# Nanobody mutations against 7,8-dihydroneopterin aldolase

The target was 7,8-dihydroneopterin aldolase from a Lentisphaerota bacterium.

Target sequence: MDKIFIRDLTVMTVVGTLSHERLAPRPLILNVVMECPLQAAGVSDDLFKSVNYQEAAELLLELGRKSSFLLIEAFAENSAQLLLERFPLLESVTITVDKPRAIGSATAVAVEITRCRQN

Starting nanobody, numbered sequentially: QVQLQESGGGLVQAGGSLRLSCAASERTSGILTDGWFRQGPGKEREFAAAIRWIGGSTYYADSVKGRFTISRDNDKNTVYLQMNSLKPDDTAVYYCAAARFFHRNGLSSAERYDYWGQGTQVTVSS

Co-folded model of the target and the binder:
């Protein structure tokens, strides 16, 4: 399946269960893989036959600003559902969410999920 | 914890208009959709309208499409339902609701919504 990547997108959001985490946004690093057929867009040079990755990134940034999930799993799930709703061409999306220094002796704690269009 | 309070209900003649308001006490984490449901006499609660917090897309039940408009005011934490061309069949208790998760499917299903208002009566007389 053809793929579009958004790599190392920094999203500022309130996330985490600790009391200090509830008070201010912190960075999450997102990696997004959008699976959809790209040939029709490629042969026609027509954005309407592809996924507008700038719009995809803007929606994820807006989700960060307007949400304050407890879990990075919830951020990942809601990111996937948002993109699948907005872009009917997507067959699947993989979201990796890194929480830098969530454990002091680790570079990051991360989750990765894949969600497919269903129905 | 979100507390939702509807206002703006009342008695109106057929063909008239009302605007319902739903004020939230605060916007909590993870609320991504606001909606309106209604329950007519002897009927089950049914979906009327919804608005997405992200992107601003709106959705309507077929029975109200073109007559009702859902909107929101981010500064006031308030969602509105403008109801025009009201019919006696629109008589119901109207409930506002909020969902914590982005549910791509089943937006019209009441079980998707986590917070509910107490309801406001709308009565449309002939």
């Amino acid at each position: 399946m053809d793929k579009i990547f958004i790599r190392d997108l920094t999203v500022m959001t309130v996330v985490g269960t600790l009391s200090h985490e509830r008070l201010a946004p912190r960075p999450l690093i997102l990696n997004v893989v959008m699976e959809c057929p790209l040939q029709a867009a490629g042969v026609s040079d027509d954005l309407f036959k592809s996924v507008n990755y700038q719009e995809a990134a803007e929606l994820l940034l807006e989700l960060g600003r307007k949400s304050s999930f407890l879990l990075i799993e919830a951020f990942a799930e809601n990111s996937a559902q948002l993109l699948l709703e907005r872009f009917p061409l997507l067959e699947s999306v993989t979201i990796t969410v890194d929480k830098p220094r969530a454990i002091g002796s680790a570079t990051a704690v991360a989750v990765e999920i894949t969600r497919c269009r269903q129905n | 914890q979100v507390q939702l309070q509807e206002s703006g209900g009342g008695l109106v003649q057929a063909g008239g208009s009302l605007r319902l308001s739903c004020a939230a006490s605060e916007r909590t984490s993870g609320i991504l959709t606001d909606g309106w449901f209604r329950q007519g006499p002897g009927k089950e609660r049914e979906f009327a309208a919804a608005i997405r917090w992200i992107g601003g897309s709106t959705y309507y039940a077929d029975s109200v499409k073109g007559r009702f408009t859902i909107s929101r005011d981010n500064d006031k934490n308030t969602v509105y339902l403008q109801m025009n061309s009201l019919k006696p069949d629109d008589t119901a208790v109207y409930y506002c609701a909020a969902a914590r998760f982005f549910h791509r499917n089943g937006l019209s299903s009441a079980e998707r919504y986590d917070y509910w208002g107490q309801g406001t009566q709308v009565t449309v007389s002939s």

All structures and outcomes here were computed, and none was confirmed by experiment.

## 1. Candidate F102I

F102I, placed in the starting design, favorably shifted predicted binding. This CDR3 residue kept its backbone hydrogen bond to target N78 and its packing against Q81 and L82, but no longer reached E85. In CDR2, I54 gained contact with target L59, G55 a backbone hydrogen bond to E62, and Y59 packing against E85. The compact isoleucine may have let both loops settle against the target's helices. This candidate became the template.

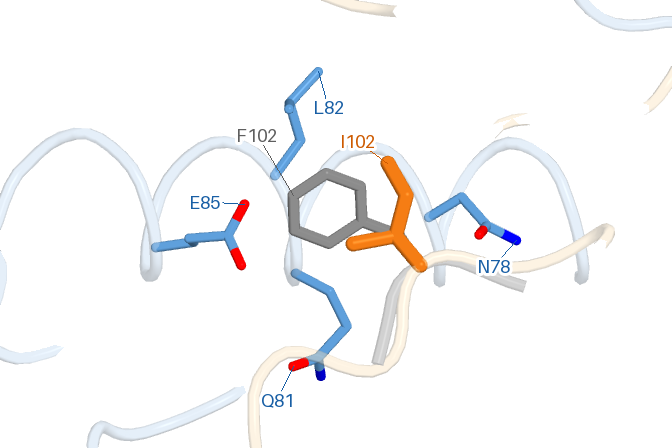
F102I beside target N78, Q81, L82 and E85, with the old side chain gray, the new one orange and target residues blue. Each close-up shows one of several predicted models, with close polar atoms joined by dashes; the discussion ignores those that don't recur across predictions.

## 2. Candidate G55V

Relative to the template, G55V made the nanobody a much poorer predicted binder. The CDR2 glycine had hydrogen-bonded to target E62 through its backbone, and with valine the complex could not be modelled reliably. The loop may need glycine's flexibility or small size.

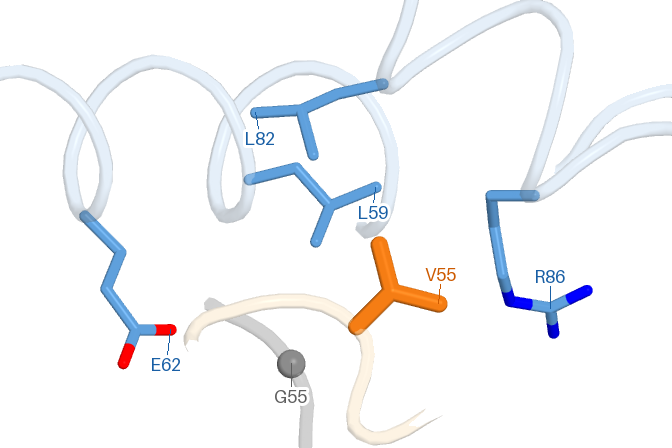
G55V with target L59, E62, L82 and R86.

## 3. Candidate F101W

With F101W in CDR3, the binder was predicted to underperform the template badly. The phenylalanine had rested against target F69, whereas tryptophan left the binding mode uncertain, perhaps because the larger ring had no room.

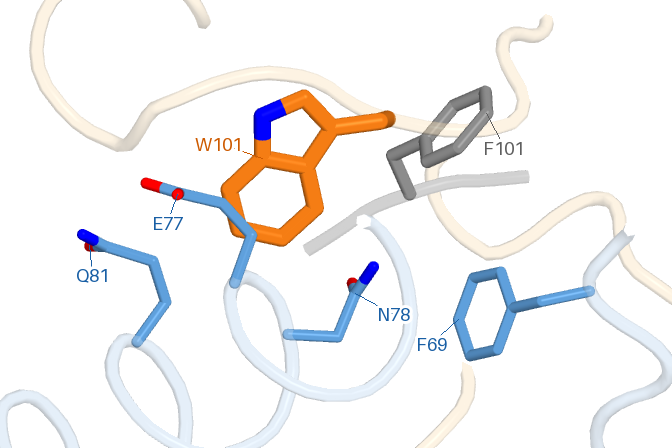
F101W with target F69, E77, N78 and Q81.

## 4. Candidate G30F

Carrying G30F, the binder was expected to be far weaker than the template. This CDR1 glycine had only grazed target K66, yet the mutant found no dependable placement. A bulky ring may have crowded the interface edge or distorted the loop.

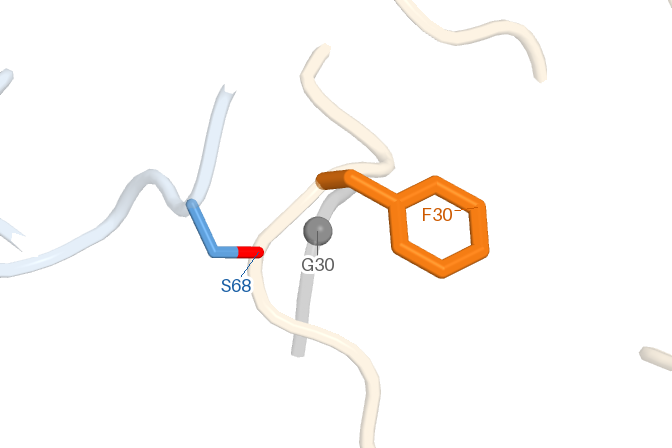
G30F near target S68.

## 5. Candidate I102M

I102M sharply weakened predicted affinity. Methionine retained the backbone bond to target N78 and the L82 contact but lost Q81, and binder Y59 stopped packing against target E85. A flexible, unbranched chain apparently fitted less well than isoleucine.

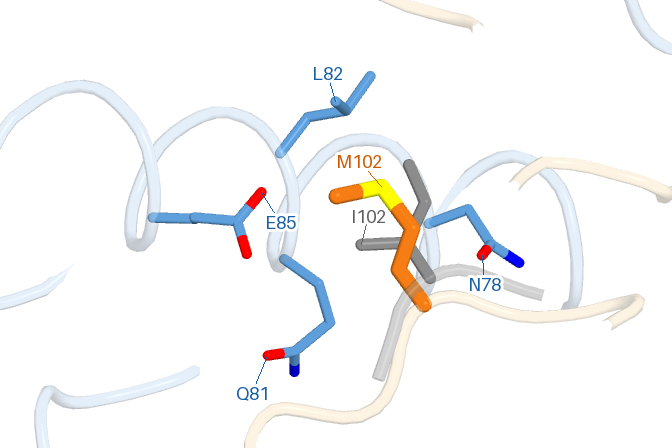
I102M with target N78, Q81, L82 and E85.

## 6. Candidate S29R/G30Y/Y59Q

Placed in the template, S29R/G30Y/Y59Q shifted predicted binding very unfavorably, and no reliable arrangement emerged. In CDR1, S29 had lightly touched target K66 and S68, and G30 had brushed K66. In CDR2, Y59 had both hydrogen-bonded to and packed against target E85. The ring at position 30 echoed G30F, but any of the mutations could have contributed.

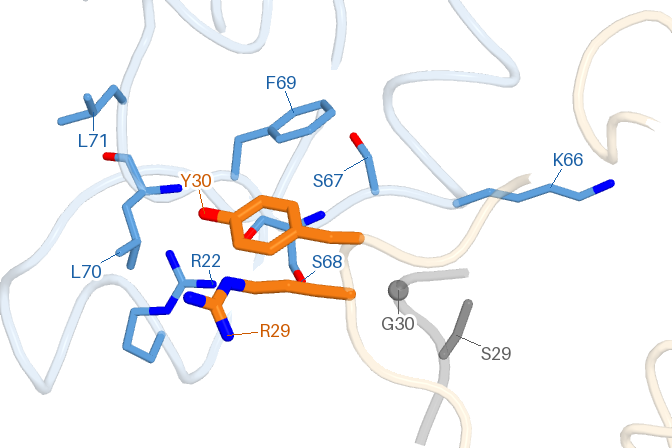
S29R and G30Y, with the variant laid onto the template's pose, near target K66, S67, S68 and F69.

## 7. Candidate S57Y/F101I

Relative to the template, S57Y/F101I gave a poorer predicted binder. Position 57 in CDR2 went from skimming target R86 to lying against E85, while position 101 exchanged target F69 for N78. The nanobody shifted, and S29 gained a hydrogen bond to the target's S68 backbone. However, I54 lost target L59, and I102 lost its N78 bond and Q81 contact, losses that probably outweighed the gains.

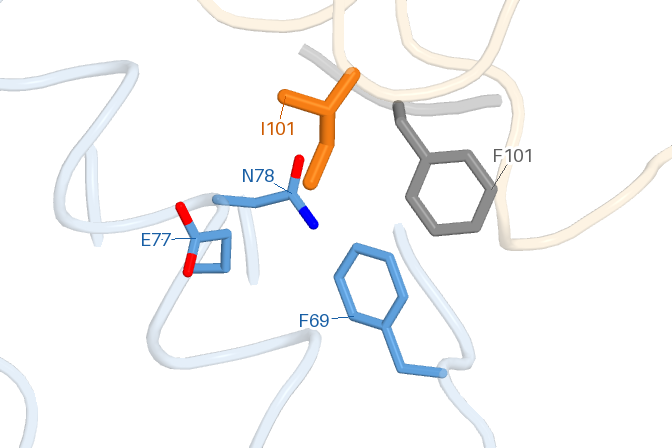
F101I with target F69, E77 and N78.

## 8. Candidate R104Y

With R104Y in CDR3, the binder was predicted to outperform the template. Arginine had hydrogen-bonded to target Q81 and lain against Q81, L84 and E85, but sat near the like-charged R117. Tyrosine kept the L84 and E85 contacts, bonded to Q81 through its own backbone, leaned against R117 and added a hydrogen bond to the target's Q118 backbone. Replacing repulsion with packing and a polar anchor plausibly explained the gain. This candidate became the template.

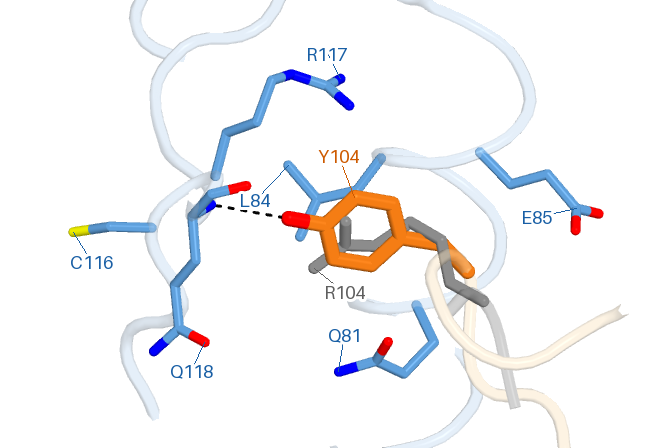
R104Y with target Q81, L84, E85, R117 and Q118.

## 9. Candidate I102N

Carrying I102N, the binder was expected to be weaker than the template. Asparagine made only glancing contact with target N78 and Q81, losing the backbone bond and the L82 packing. Binder F101 also moved from target F69 to E77 and N78. A short polar group seemed a poor partner for the nonpolar L82.

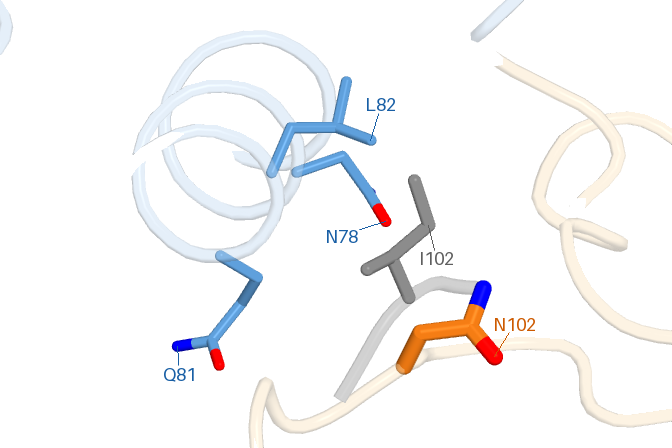
I102N with target N78, Q81 and L82.

## 10. Candidate I102L/Y104H

I102L/Y104H greatly reduced predicted affinity. Leucine kept the bond to target N78 and the L82 contact but, like methionine, lost Q81. Histidine preserved the backbone-mediated bonds with target Q81 and Q118 and added a side-chain bond to Q81, while its packing moved from R117 to Q118. Either lost contact might have mattered, and the extra hydrogen bonding did not rescue the pair.

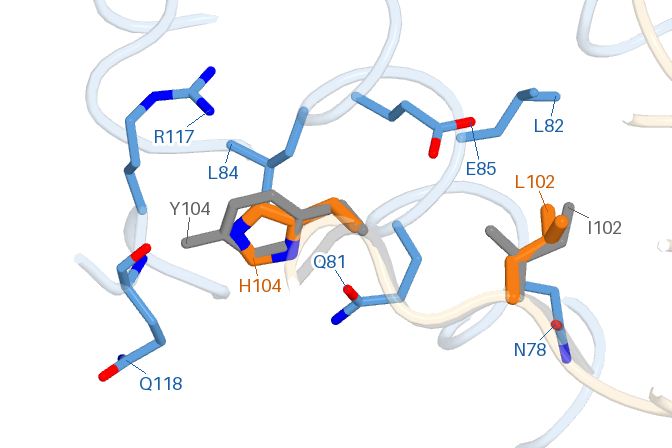
I102L and Y104H with target N78, Q81, L82, R117 and Q118.

## 11. Candidate W53Y/H103Y

Introduced into the template, W53Y/H103Y shifted predicted binding favorably. Position 53 in CDR2 traded a backbone hydrogen bond to target K66 for packing against it, a natural pairing of aromatic ring and lysine chain. Position 103 in CDR3 still only brushed target Q81, and I54 lost target L59. These contacts did not explain the gain or assign it to either mutation. Both were carried into the new template.

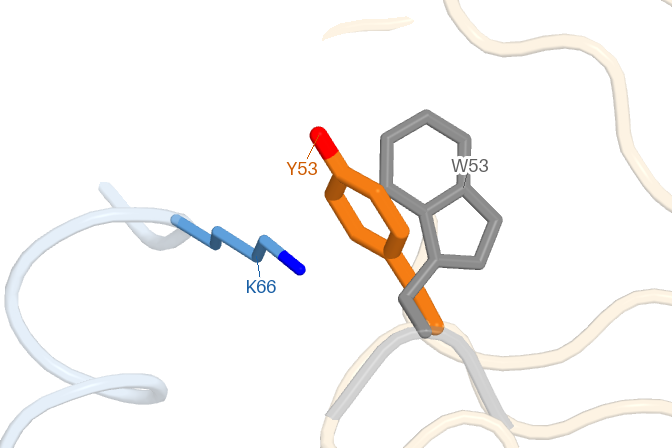
W53Y beside target K66.

## 12. Candidate L32S/I54M

Relative to the template, L32S/I54M made a far poorer predicted binder. In CDR1, L32 had rested against target F69, but serine made no lasting contact. M54 still met target E62, L63, K66 and L82. The nanobody shifted, with F101 leaving target F69 and I102 losing its N78 bond and Q81 contact. Losing the leucine may have unseated it, although methionine's role was not separated.

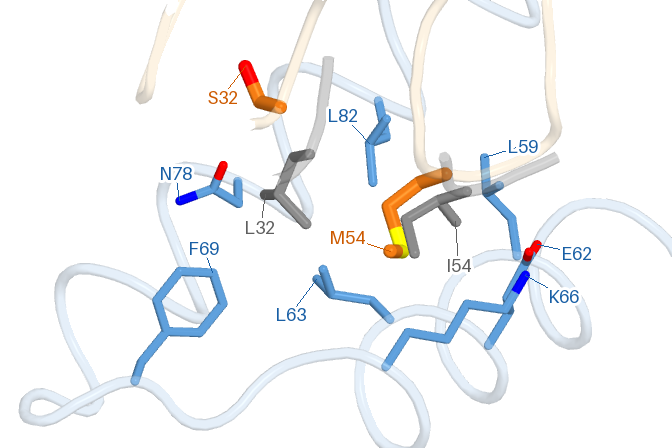
L32S and I54M with target E62, L63, K66, F69 and L82.

## 13. Candidate Y53D/Y103H

With Y53D/Y103H in place, the binder was predicted to fall far short of the template. Aspartate kept contact with target K66 and added a salt bridge and a backbone hydrogen bond, while the restored histidine lost the faint touch on target Q81. The contacts did not account for the drop, though an exposed salt bridge often barely repays the cost of shedding water.

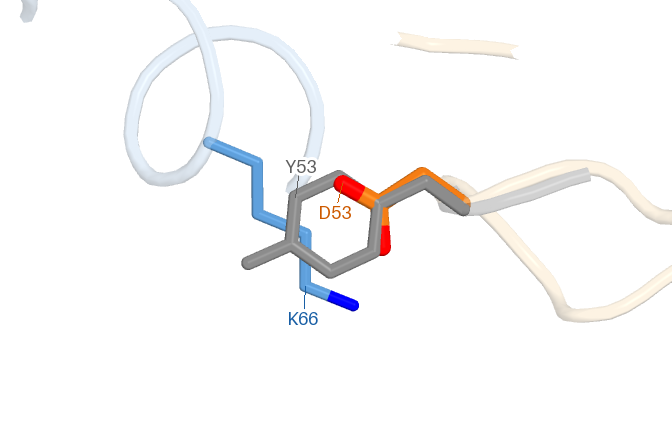
Y53D beside target K66.

## 14. Candidate Y53R/I102F/Y104F

Carrying Y53R/I102F/Y104F, the binder was expected to be much weaker than the template. R53 replaced packing against target K66 with a backbone bond and brought a positive charge near that lysine. F102 added contact with target N78 and E85, while F104, lacking the hydroxyl, lost the Q118 bond and the R117 contact. Binder L32, I54 and G55 also lost their links to target F69, K66 and E62, respectively. The damage was widespread and could not be traced to one mutation.

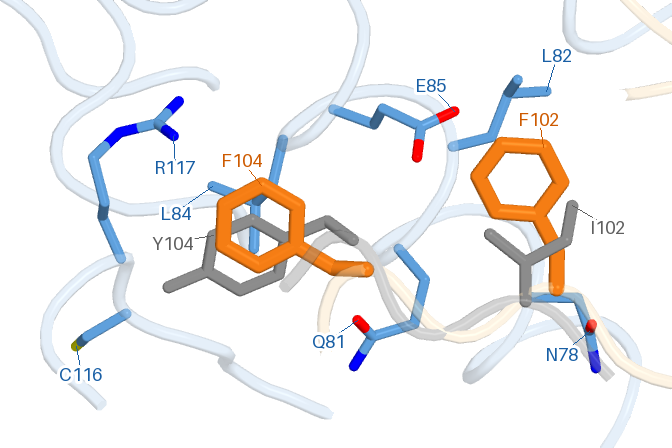
I102F and Y104F with target N78, Q81, L82, E85 and R117.

## 15. Candidate G30T

G30T left predicted affinity about as it was. Glycine had made no persistent contact in this template, whereas threonine grazed target S68, and binder L32 gained contact with target N78. The position apparently tolerated a small side chain where it had not tolerated a ring. The template was unchanged.

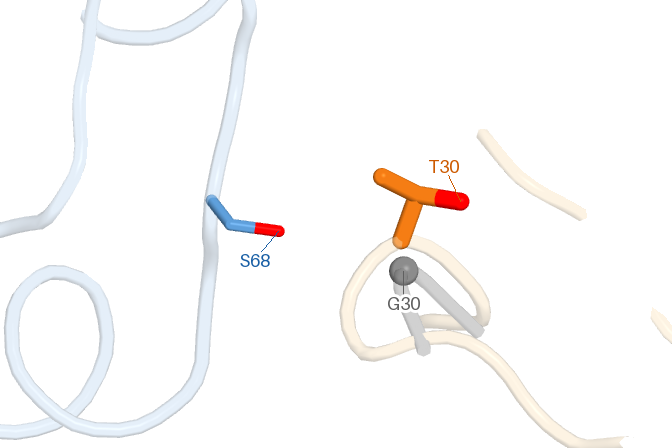
G30T near target S68.

## 16. Candidate G30T/F101A/L107V

Placed in the template, G30T/F101A/L107V moved predicted binding in a favorable direction. T30 again grazed target S68, and L32 again reached target N78. A101 gave up target F69 and only brushed N78, while position 107 in CDR3 lost its faint contact with target E85. Since G30T alone was neutral, the gain probably involved one or both of the CDR3 mutations. Less bulk may have eased the loop's fit, though the contacts did not show this. All three entered the new template.

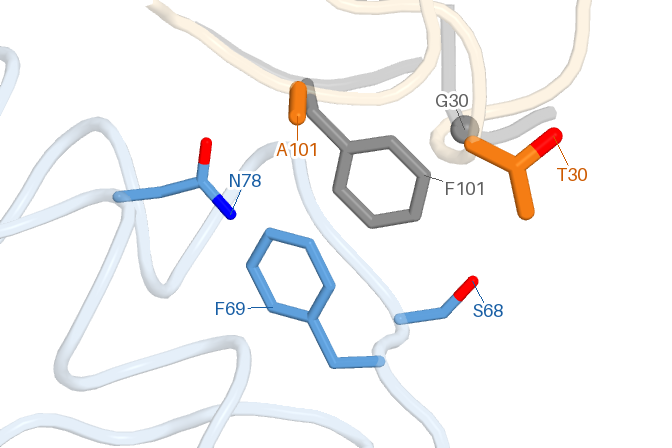
G30T and F101A with target S68, F69 and N78.

## 17. Candidate I102Y

Relative to the template, I102Y yielded a poorer predicted binder. Tyrosine kept the backbone bond to target N78 and the packing against Q81 and L82, so the contacts offered no explanation. The result was nevertheless consistent with the earlier preference for isoleucine over phenylalanine.

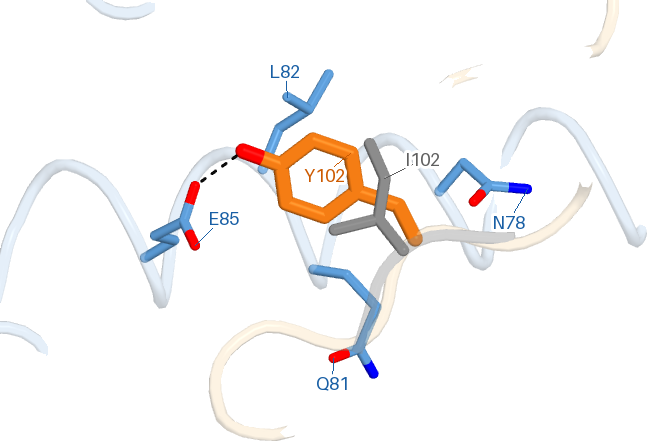
I102Y with target N78, Q81, L82 and E85.

## 18. Candidate Y53P/S57T

With Y53P/S57T in place, the binder was predicted to underperform the template. Proline exchanged packing against target K66 for a backbone hydrogen bond, while threonine, like serine, only skimmed target R86. Losing the ring or stiffening CDR2 could have been responsible, but S57T was not tested separately.

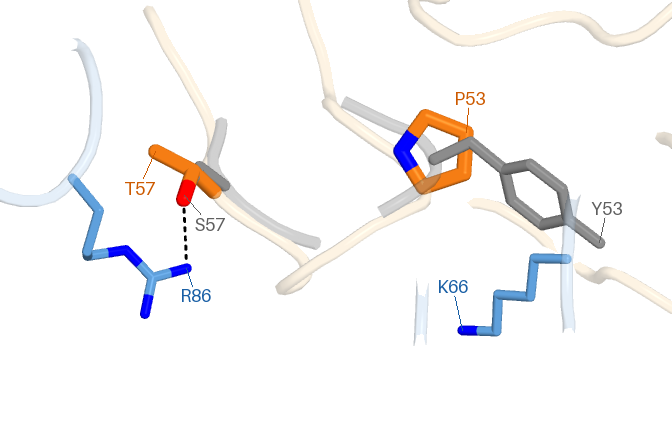
Y53P and S57T with target K66 and R86.

## Final design and target preferences

The best design was candidate 16, which carried G30T/W53Y/F101A/F102I/H103Y/R104Y/L107V relative to the start. It was predicted to bind far better than the starting nanobody, with a confidently modelled interface.

Final sequence: QVQLQESGGGLVQAGGSLRLSCAASERTSTILTDGWFRQGPGKEREFAAAIRYIGGSTYYADSVKGRFTISRDNDKNTVYLQMNSLKPDDTAVYYCAAARAIYYNGVSSAERYDYWGQGTQVTVSS

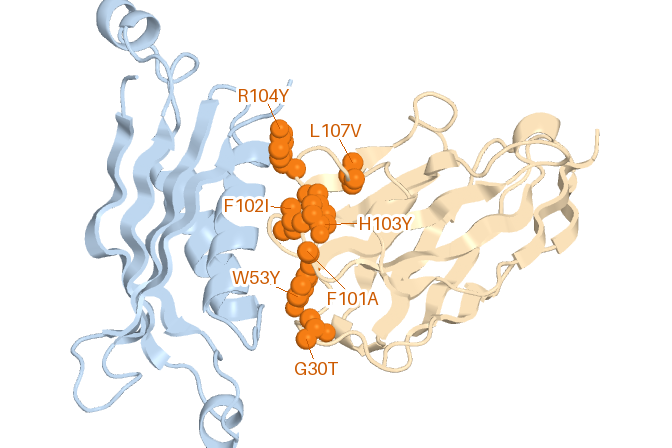
The final complex, with the target pale blue, the binder pale orange and side chains that differ from the start as orange spheres.

In CDR3, the predictions favored isoleucine at 102, nestled against target Q81 and L82 with its backbone bonded to N78. At 104 they favored tyrosine, spanning target Q81, L84, E85 and R117 and bonding to the Q118 backbone. Alanine at 101, tyrosine at 103 and valine at 107 were favored only in combination with other mutations.

In CDR2, the favored designs had an aromatic residue at 53 beside target K66, the hydrophobic I54 against E62, L63, K66 and L82, and glycine at 55 bonding to E62. Binder R52 and Y59 held target E85 through a salt bridge and a hydrogen bond. In CDR1, S29 bonded to target S68, and the nonpolar L32 covered F69 and N78.

The predictions argued against rings at binder position 30, replacing G55 with valine, enlarging 101 to tryptophan, and flexible, polar or aromatic substitutes at 102. They also disfavored a positive charge facing target R117. Overall, they favored well-fitted packing that preserved the bonds to target N78 and E62, and added contacts alone did not reliably help.